Binder design against ribose-5-phosphate isomerase A

The target was ribose-5-phosphate isomerase A from Halobacteriales.

Target sequence: MNQSEREAAKRRAGERAVEAAEDGSVVGLGSGSTAAHAIRALGREVDAGLDVEGVPTSFQAREIAIDVGIPLTTLDEADVTLAIDGADQIAGRDLLKGGGGAHAREKIVDAAADRLLVVADPTKEVDVLDGPVPVEVLPDARTPVADAIRRLGGRPELRRADRKSGPVVSDNGNLILDCEFGAMPAPTGLAADLSALPGVVEHGLFVDFADEVCLGTETDVTVFEP

Starting minibinder sequence: MSKKEIEKELEFVKGAAEALLKYLKEVLEEKGEEVAVKFFKSNAEFAGKNEELRAEFYENALKEIEKNKDELSPELVKKLEKITKELLKEVQ

A model of the two together, with the target as the first chain:
């Protein structure tokens, strides 16, 4: 699938996903390029009279929602019925997320939602999760967490910023370790072990999170329960 | 490699062998023996940056298999040991 076909697939997935948003509801607004298509499509529905509010998962999601006119709310003020979000990898109901560094707030919003609709193109489907696991850490914890990850059999690497000097800093003011663990066919135990490390804020293993997948192709879209 | 890089690699090699067996038992329980054997092979080949570090990992993995043998079937233990010994021969 070439880049043009992937972009069409992402757009189709995003546009289809917003059909699930109900009048009077609150929608979790995911992060990344595929979720961005969904937010823009939701904005068009709001312009056409759909009565919804959004809870963003990142500064990126917030900026897009404001630009397209989606009213915003918070988890303190509202219950989220539907979250629409992307993933780096999808293996059944398990997701790998956090390539964009938004996984901490994504996990909060996605877990609070009554259901999560994952938007994706076909390149995201895998038999087994095997990509790097982003682990967001308090700055003071970077070295002790990296050491602990090695003891868990992972290879941590501090995520470097592109234009800014130094490492990436998340929307929450924290650092990100990108951790290679190899194949993860049963990620529950690893996810629990990562969450238990002092100084870990959140990580990219979203175990059993996907209620539905909205999979776009260059020409079609399918919604299914994984 | 620098002194710090060597220390990090040694820490990884020790931890990786222990973690391989810990998560193998979880994979076995959740996904069955066929998936567990695939997981073991894949992650054993992932270990170690050079032949000496891979050899040390495989020796540690044999020790970890022995430590966990009472939680695994004898047939699976023999299969994992065979896989590990074959990988060890390839790097010696």
């Amino acid at each position: 699938m070439n880049q043009s076909e992937r972009e069409a697939a992402k757009r189709r997935a995003g546009e289809r996903a917003v059909e699930a948003a109900e009048d009077g509801s609150v929608v979790g607004l995911g992060s990344g390029s595929t979720a961005a298509h969904a937010i823009r499509a939701l904005g068009r529905e709001v312009d056409a009279g759909l009565d919804v509010e959004g809870v963003p998962t990142s500064f990126q999601a917030r900026e897009i929602a404001i630009d397209v006119g989606i009213p915003l709310t918070t988890l303190d003020e509202a219950d989220v019925t539907l979250a629409i979000d992307g993933a780096d990898q999808i293996a059944g109901r398990d997701l790998l997320k956090g390539g964009g560094g938004a996984h901490a707030r994504e996990k909060i919003v996605d877990a609070a939602a009554d259901r999560l609709l994952v938007v994706a193109d076909p390149t995201k489907e895998v038999d087994v999760l095997d990509g790097p696991v982003p682990v967001e850490v308090l700055p003071d914890a970077r070295t002790p967490v990296a050491d602990a990850i090695r003891r868990l059999g992972g290879r941590p690497e501090l995520r470097r910023a592109d234009r800014k000097s130094g490492p990436v800093v998340s929307d929450n003011g924290n650092l990100i370790l990108d951790c290679e663990f190899g194949a993860m066919p049963a990620p529950t135990g690893l996810a629990a072990d990562l969450s238990a490390l002092p100084g870990v804020v959140e990580h990219g293993l979203f175990v059993d999170f996907a209620d539905e997948v909205c999979l776009g192709t260059e020409t079609d879209v399918t919604v299914f329960e994984p | 490699m620098s002194k710090k890089e060597i220390e990090k690699e040694l820490e990884f090699v020790k931890g990786a062998a222990e973690a391989l067996l810990k998560y193998l038992k979880e994979v076995l329980e959740e996904k069955g023996e066929e998936v567990a054997v695939k997981f073991f092979k894949s992650n054993a080949e992932f270990a170690g940056k050079n032949e000496e570090l891979r050899a040390e990992f495989y020796e540690n993995a044999l020790k970890e298999i022995e430590k966990n043998k009472d939680e695994l079937s004898p047939e699976l233990v023999k299969k994992l040991e065979k896989i590990t010994k074959e990988l060890l021969k390839e790097v010696q």

All structures and binding effects described here were computed, not measured.

Design 1 made G15V and F46Y in the starting binder, the initial template. Gly15 had only grazed the target, while Phe46 had rested against target Glu180, Phe181 and Gly182. The pair ranked worse. Val15 met target Arg151, Tyr46 traded Phe181 for target Arg155, and binder Lys8 left target Arg150. The added bulk may have shifted the fit.

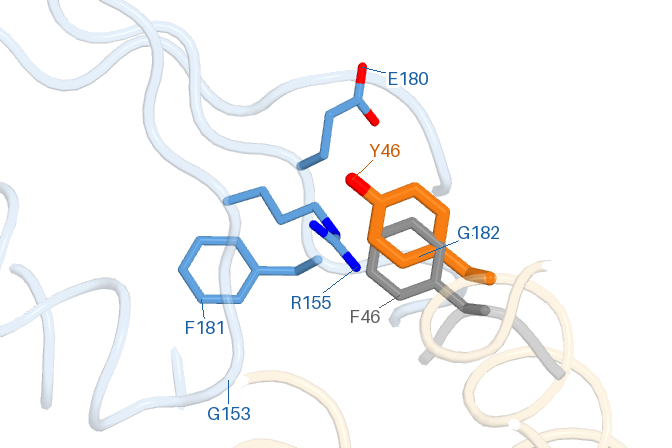
F46Y near target Arg155, Glu180 and Phe181, with the old side chain gray, the new one orange and target residues blue. Only one of the repeated predictions is pictured each time, with dashes for its possible hydrogen bonds; the discussion ignores those that don't recur across predictions.

Design 2 combined E26L and E30G. Glu26 had hydrogen-bonded to the backbone of target Gly189, and Glu30 had touched target Ala186. The edits were predicted to weaken binding greatly. Leu26 scarcely reached Gly189, and Gly30 held no lasting contact. Leucine's side chain cannot hydrogen-bond and glycine tends to loosen helices, so either could have contributed.

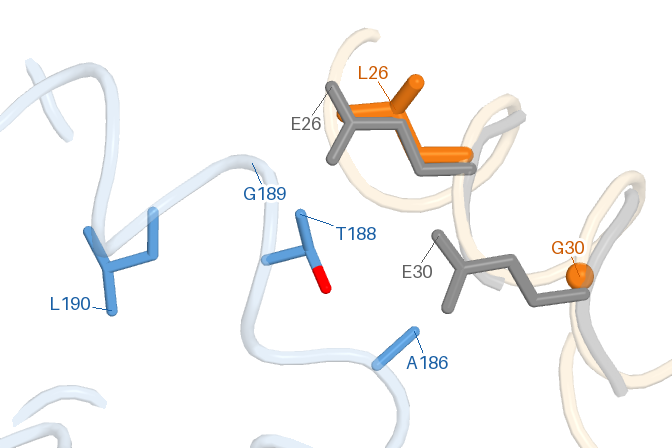
E26L and E30G near target Ala186 and Gly189.

Design 3 tried Y23E. Tyr23 had lain against target Leu190 and hydrogen-bonded to target Asp193. It ranked far worse, and the binder could no longer be placed reliably. Glutamate probably covered Leu190 poorly and was repelled by Asp193.

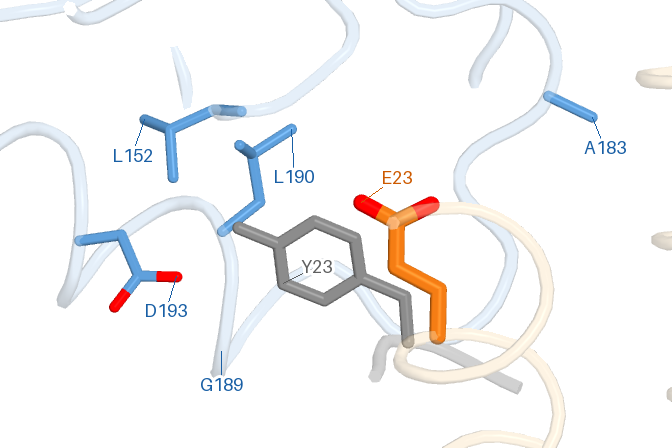
Y23E near target Leu190 and Asp193.

Design 4 paired E11K with K31F. Glu11 had formed a salt bridge with target Arg151, close to target Asp147, and Lys31 had brushed target Pro185. This design was predicted to bind far worse. Lys11 bridged to Asp147 instead. Phe31 covered target Pro185 and Ala186, while binder Glu30 and Val35 lost their contacts there. Losing Arg151, crowding that loop, or both may have been responsible.

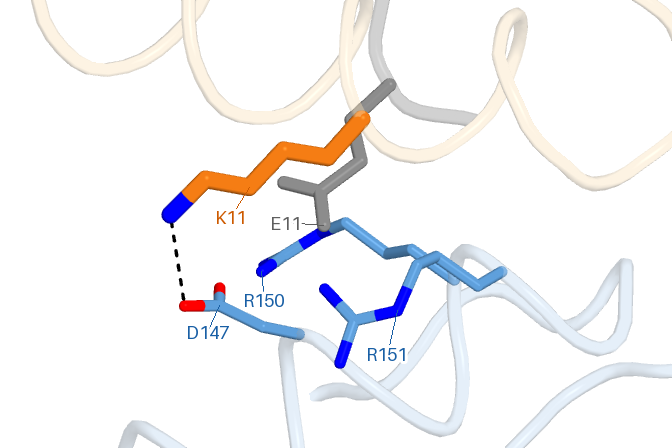
E11K near target Asp147 and Arg151.

Design 5 made V27I and K31S. Val27 had packed against target Pro185 and Ala186, with Lys31 at the proline's edge. The edits were predicted to be very damaging. Ile27 kept only Pro185, Ser31 had no stable partner, and binder Glu30 and Val35 again lost their packing, suggesting that this loop needed a close fit.

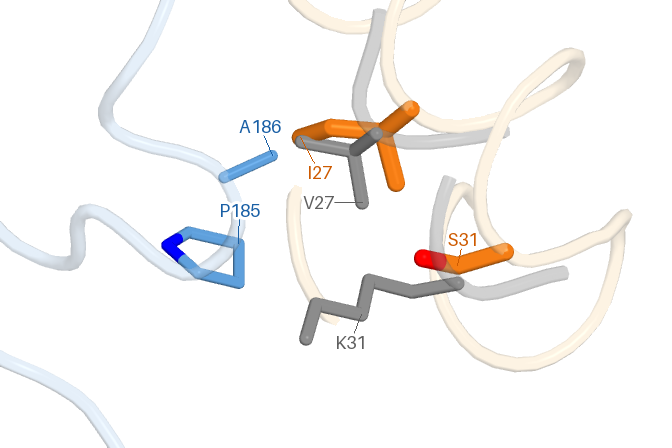
V27I and K31S near target Pro185 and Ala186.

Design 6 carried K22R and F39V. Lys22 had formed a salt bridge with target Asp193, and Phe39 had leaned on target Pro185. It ranked far worse. Both new residues kept those partners, and contacts were added elsewhere, so the contacts did not explain the drop.

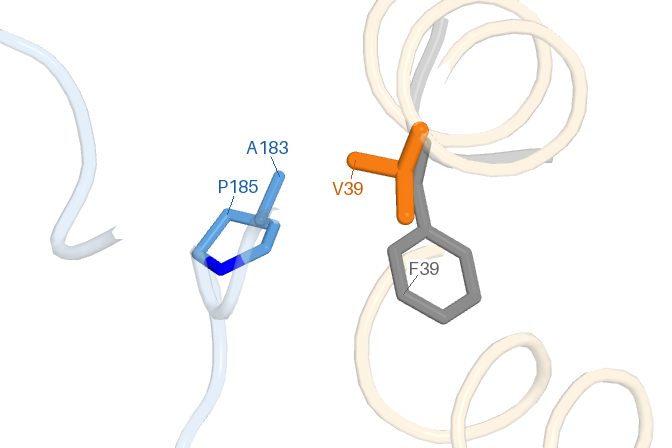
F39V near target Ala183 and Pro185.

Design 7 tested E30I, at the glutamate resting on target Ala186. The edit was predicted to be tolerated, with no gain, and the template stayed. Ile30 only skimmed Ala186. That packing apparently mattered little, pointing to E26L, or to glycine in particular, in design 2.

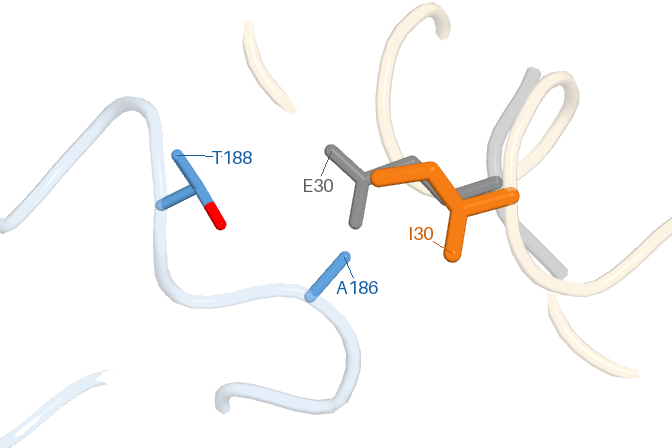
E30I near target Ala186 and Thr188.

Design 8 made K31H, where lysine had hardly reached target Pro185. It ranked better and became the template. His31 packed against Pro185 and hydrogen-bonded to its backbone; a compact ring with a hydrogen-bond donor probably suited this spot. Farther along the helix, binder Lys8 gained a salt bridge to target Asp147, and binder Glu9 switched from target Arg155 to Arg150.

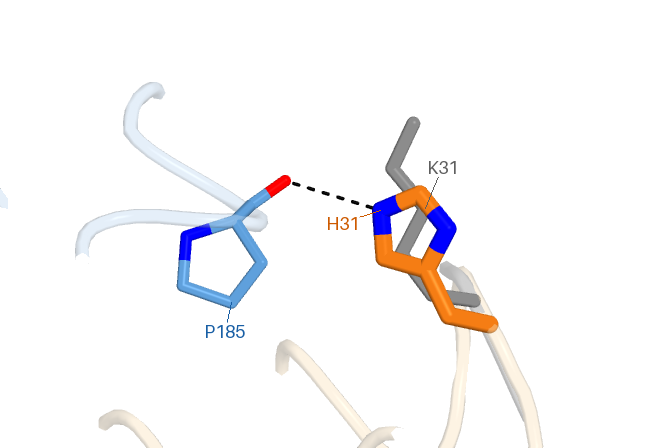
K31H near target Pro185.

Design 9 tried E26N. In this template, Glu26 had only glancing contact with target Ala186, Gly189 and Leu190. The edit was predicted to weaken binding sharply. Asn26 remained peripheral, but the salt bridges of binder Lys8 and Glu9 disappeared, as did a backbone hydrogen bond between binder Ala16 and target Arg151. Local contacts gave no explanation; Glu26 may have helped position the helix.

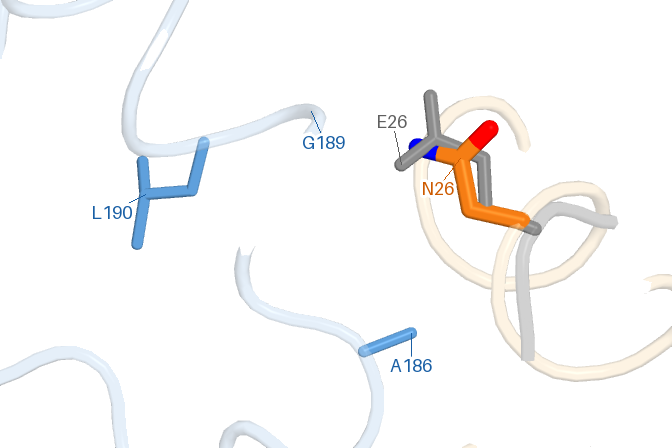
E26N near target Ala186, Gly189 and Leu190.

Design 10 combined E11W and V35M. Glu11 had paired with target Arg151, and Val35 had grazed target Pro185. The design was predicted to bind worse. Met35 settled against Pro185, but Trp11 hardly met Arg151, and binder Glu9 and Asn43 lost polar contacts. The missing salt bridges probably outweighed the new packing.

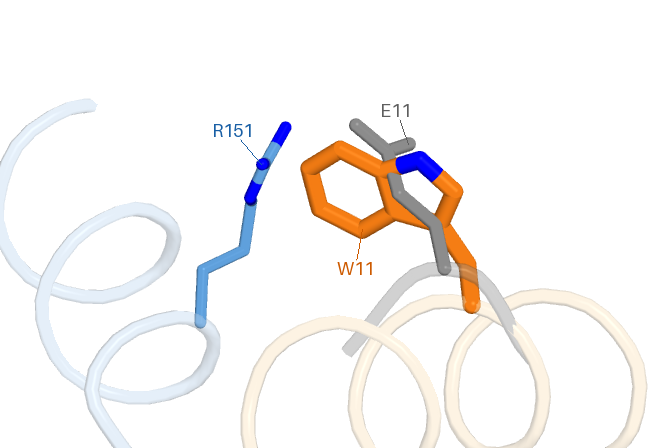
E11W near target Arg151.

Design 11 made E11D and F12E. Glu11 had bridged to target Arg151, and Phe12 had lain across target Asp147, Arg150 and Arg151. The pair was predicted to be advantageous, and both edits joined K31H in the template. Asp11 kept the bridge, while Glu12 packed against both arginines despite the like charge of nearby Asp147. Extra negative charge plausibly suited this basic patch, though neither edit was tested alone.

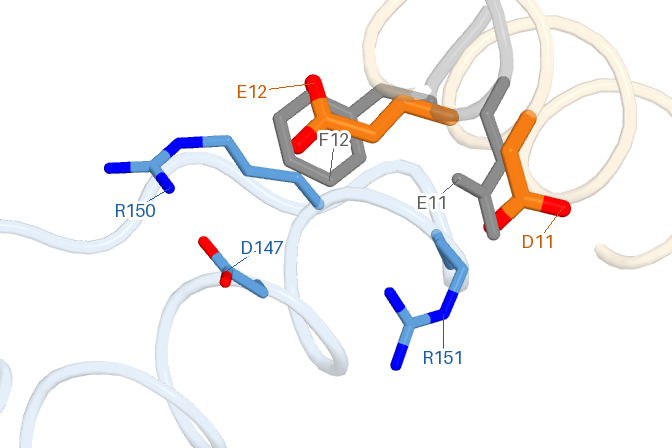
E11D and F12E near target Asp147, Arg150 and Arg151.

Design 12 tested Y23R, replacing the tyrosine that had engaged target Leu190 and Asp193. It ranked about the same and was not kept. Arg23 still lay against Leu190 and formed a salt bridge with Asp193, so its long stem and charged tip seemed to cover both of tyrosine's roles.

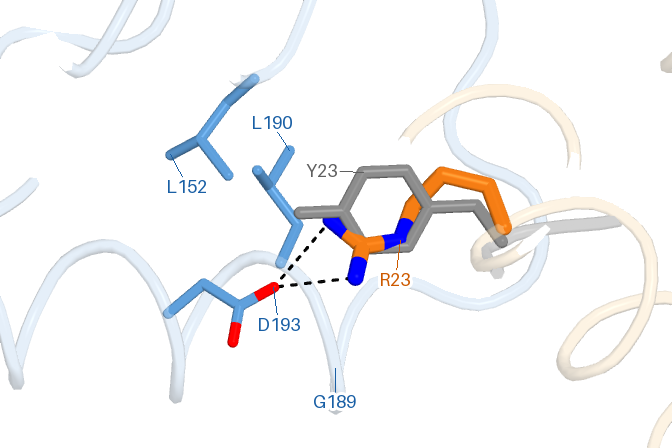
Y23R near target Leu190 and Asp193.

Design 13 paired K22L with Y23V. Both old residues had made polar contacts with target Asp193, and Tyr23 had also covered target Leu190. The result ranked far worse, with no dependable binding arrangement. Two nonpolar side chains probably left Asp193 without a partner.

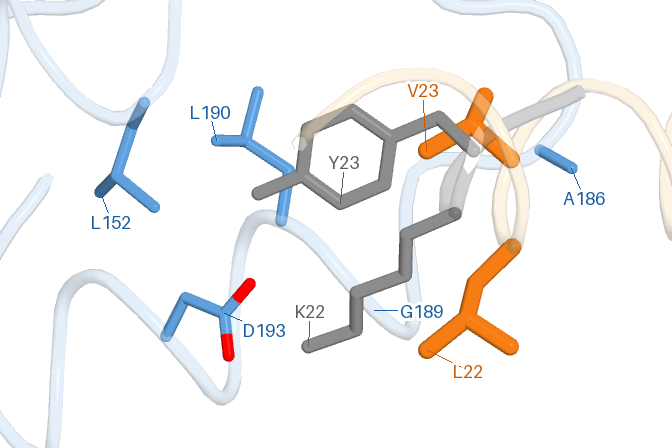
K22L and Y23V near target Leu190 and Asp193.

Design 14 made V27F and H31V. Both old residues had pressed against target Pro185, with His31 also bonding to its backbone. The edits were predicted to weaken binding. Phe27 reached target Pro185 and Ala186, but Val31 made only faint contact, and binder Asn43 lost its bond to target Phe181. The larger ring apparently did not make up for the lost hydrogen bonds.

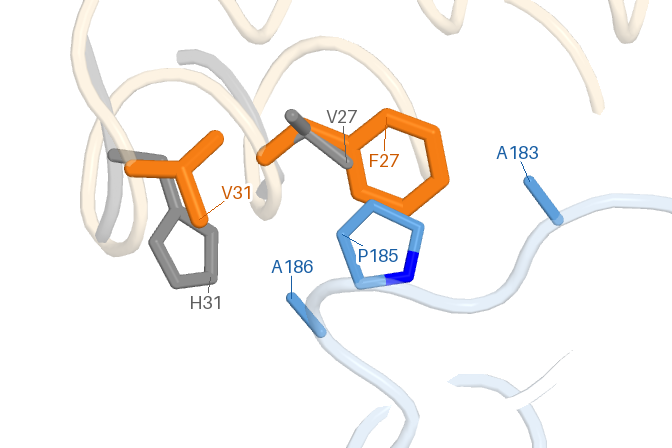
V27F and H31V near target Pro185 and Ala186.

Design 15 carried Y23F and N43F. Tyr23 had hydrogen-bonded to target Asp193, and Asn43 to the backbone of target Phe181 and Ala183. It was predicted to bind worse. Phe23 stayed on target Leu190 and Phe43 met target Gly153, but those hydrogen bonds were gone. The loss at either position could have accounted for the result.

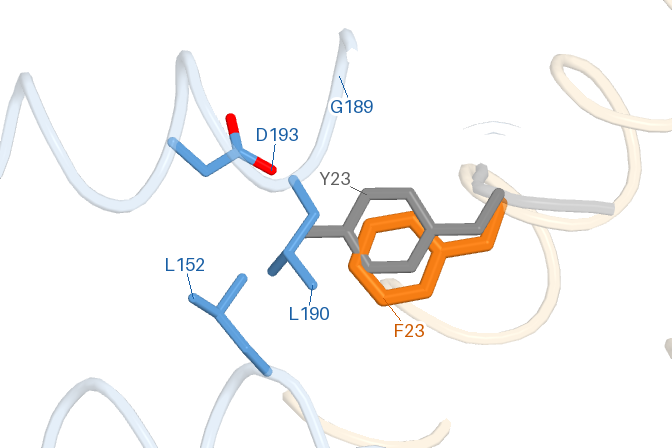
Y23F near target Leu190 and Asp193.

Design 16 tried E30Q, where Glu30 had lightly touched target Pro185 and Ala186. It ranked about level with the template, which was retained. Gln30 only brushed target Ala186 and Thr188, again suggesting a peripheral position.

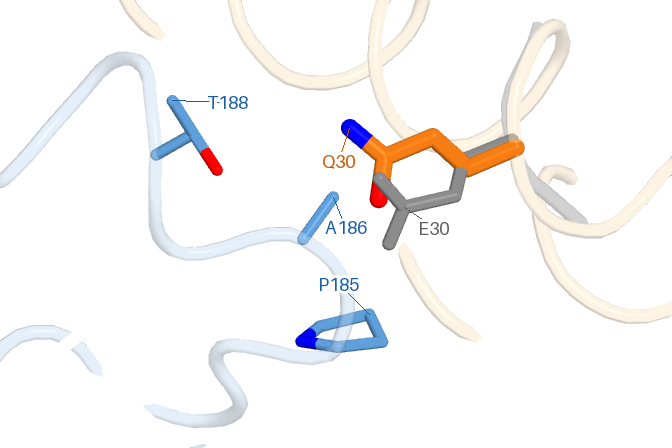
E30Q near target Pro185, Ala186 and Thr188.

Design 17 combined Y23R and E51F. Tyr23 had contacted target Leu190 and Asp193, and Glu51, in a binder loop, had scarcely reached target Arg150. The pair was predicted to strengthen binding and was kept. Arg23 again packed against Leu190 and bridged to Asp193. Phe51 lay against Arg150, which also gained salt bridges from binder Glu9 and Glu12. Since Y23R alone had been neutral, the gain likely came from E51F, by itself or with Arg23, perhaps through the attraction between an aromatic ring and arginine's charge.

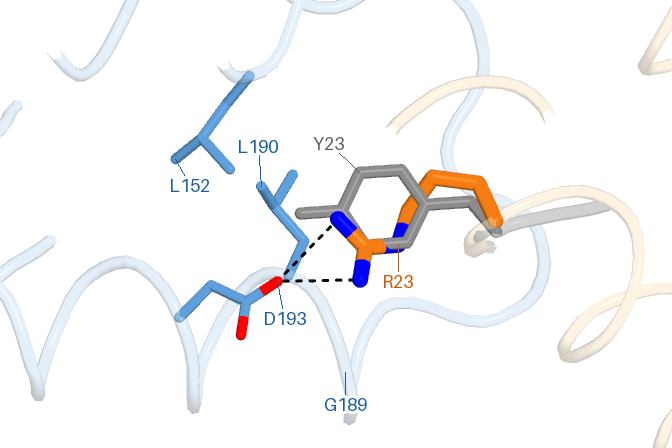
Y23R near target Leu152, Leu190 and Asp193.

Design 17 was the best overall, carrying E11D, F12E, Y23R, K31H and E51F. It ranked far better than the start, and its interface was predicted with confidence.

Final sequence: MSKKEIEKELDEVKGAAEALLKRLKEVLEEHGEEVAVKFFKSNAEFAGKNFELRAEFYENALKEIEKNKDELSPELVKKLEKITKELLKEVQ

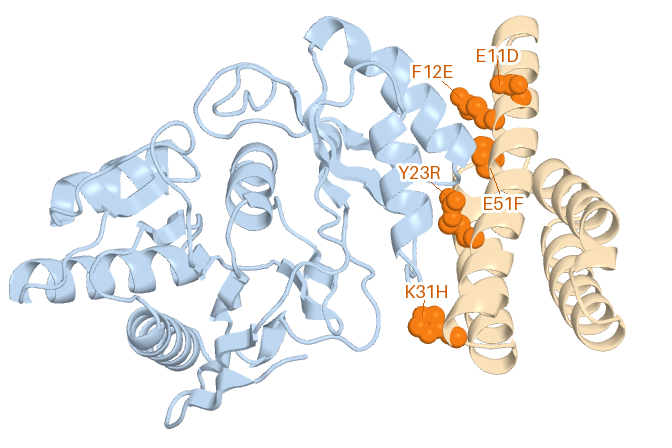
The final complex, with the target pale blue, the binder pale orange and side chains that differ from the start as orange spheres.

Around target Arg150 and Arg151, the predictions favored acidic side chains at binder positions 9, 11 and 12 and an aromatic ring at 51, with binder Lys8 pairing with target Asp147. At target Leu190 and Asp193, they favored binder Lys22 and a residue at 23 able both to pack and to donate a hydrogen bond, either tyrosine or arginine. Target Pro185 was best served by binder His31 alongside Val27 and Phe39, and the target stretch from Glu180 to Ala183 by hydrogen bonds from binder Asn43 and packing from binder Phe46. Glutamate was preferred at binder position 26, whereas position 30 accepted isoleucine or glutamine.

The predictions argued against an acid at binder position 23 and against replacing Glu26. Less certainly, because the edits came in pairs, they also disfavored removing the acid at 11, adding bulk at 15 or 27, and exchanging hydrogen-bonding side chains at 22, 23, 31 or 43 for nonpolar ones.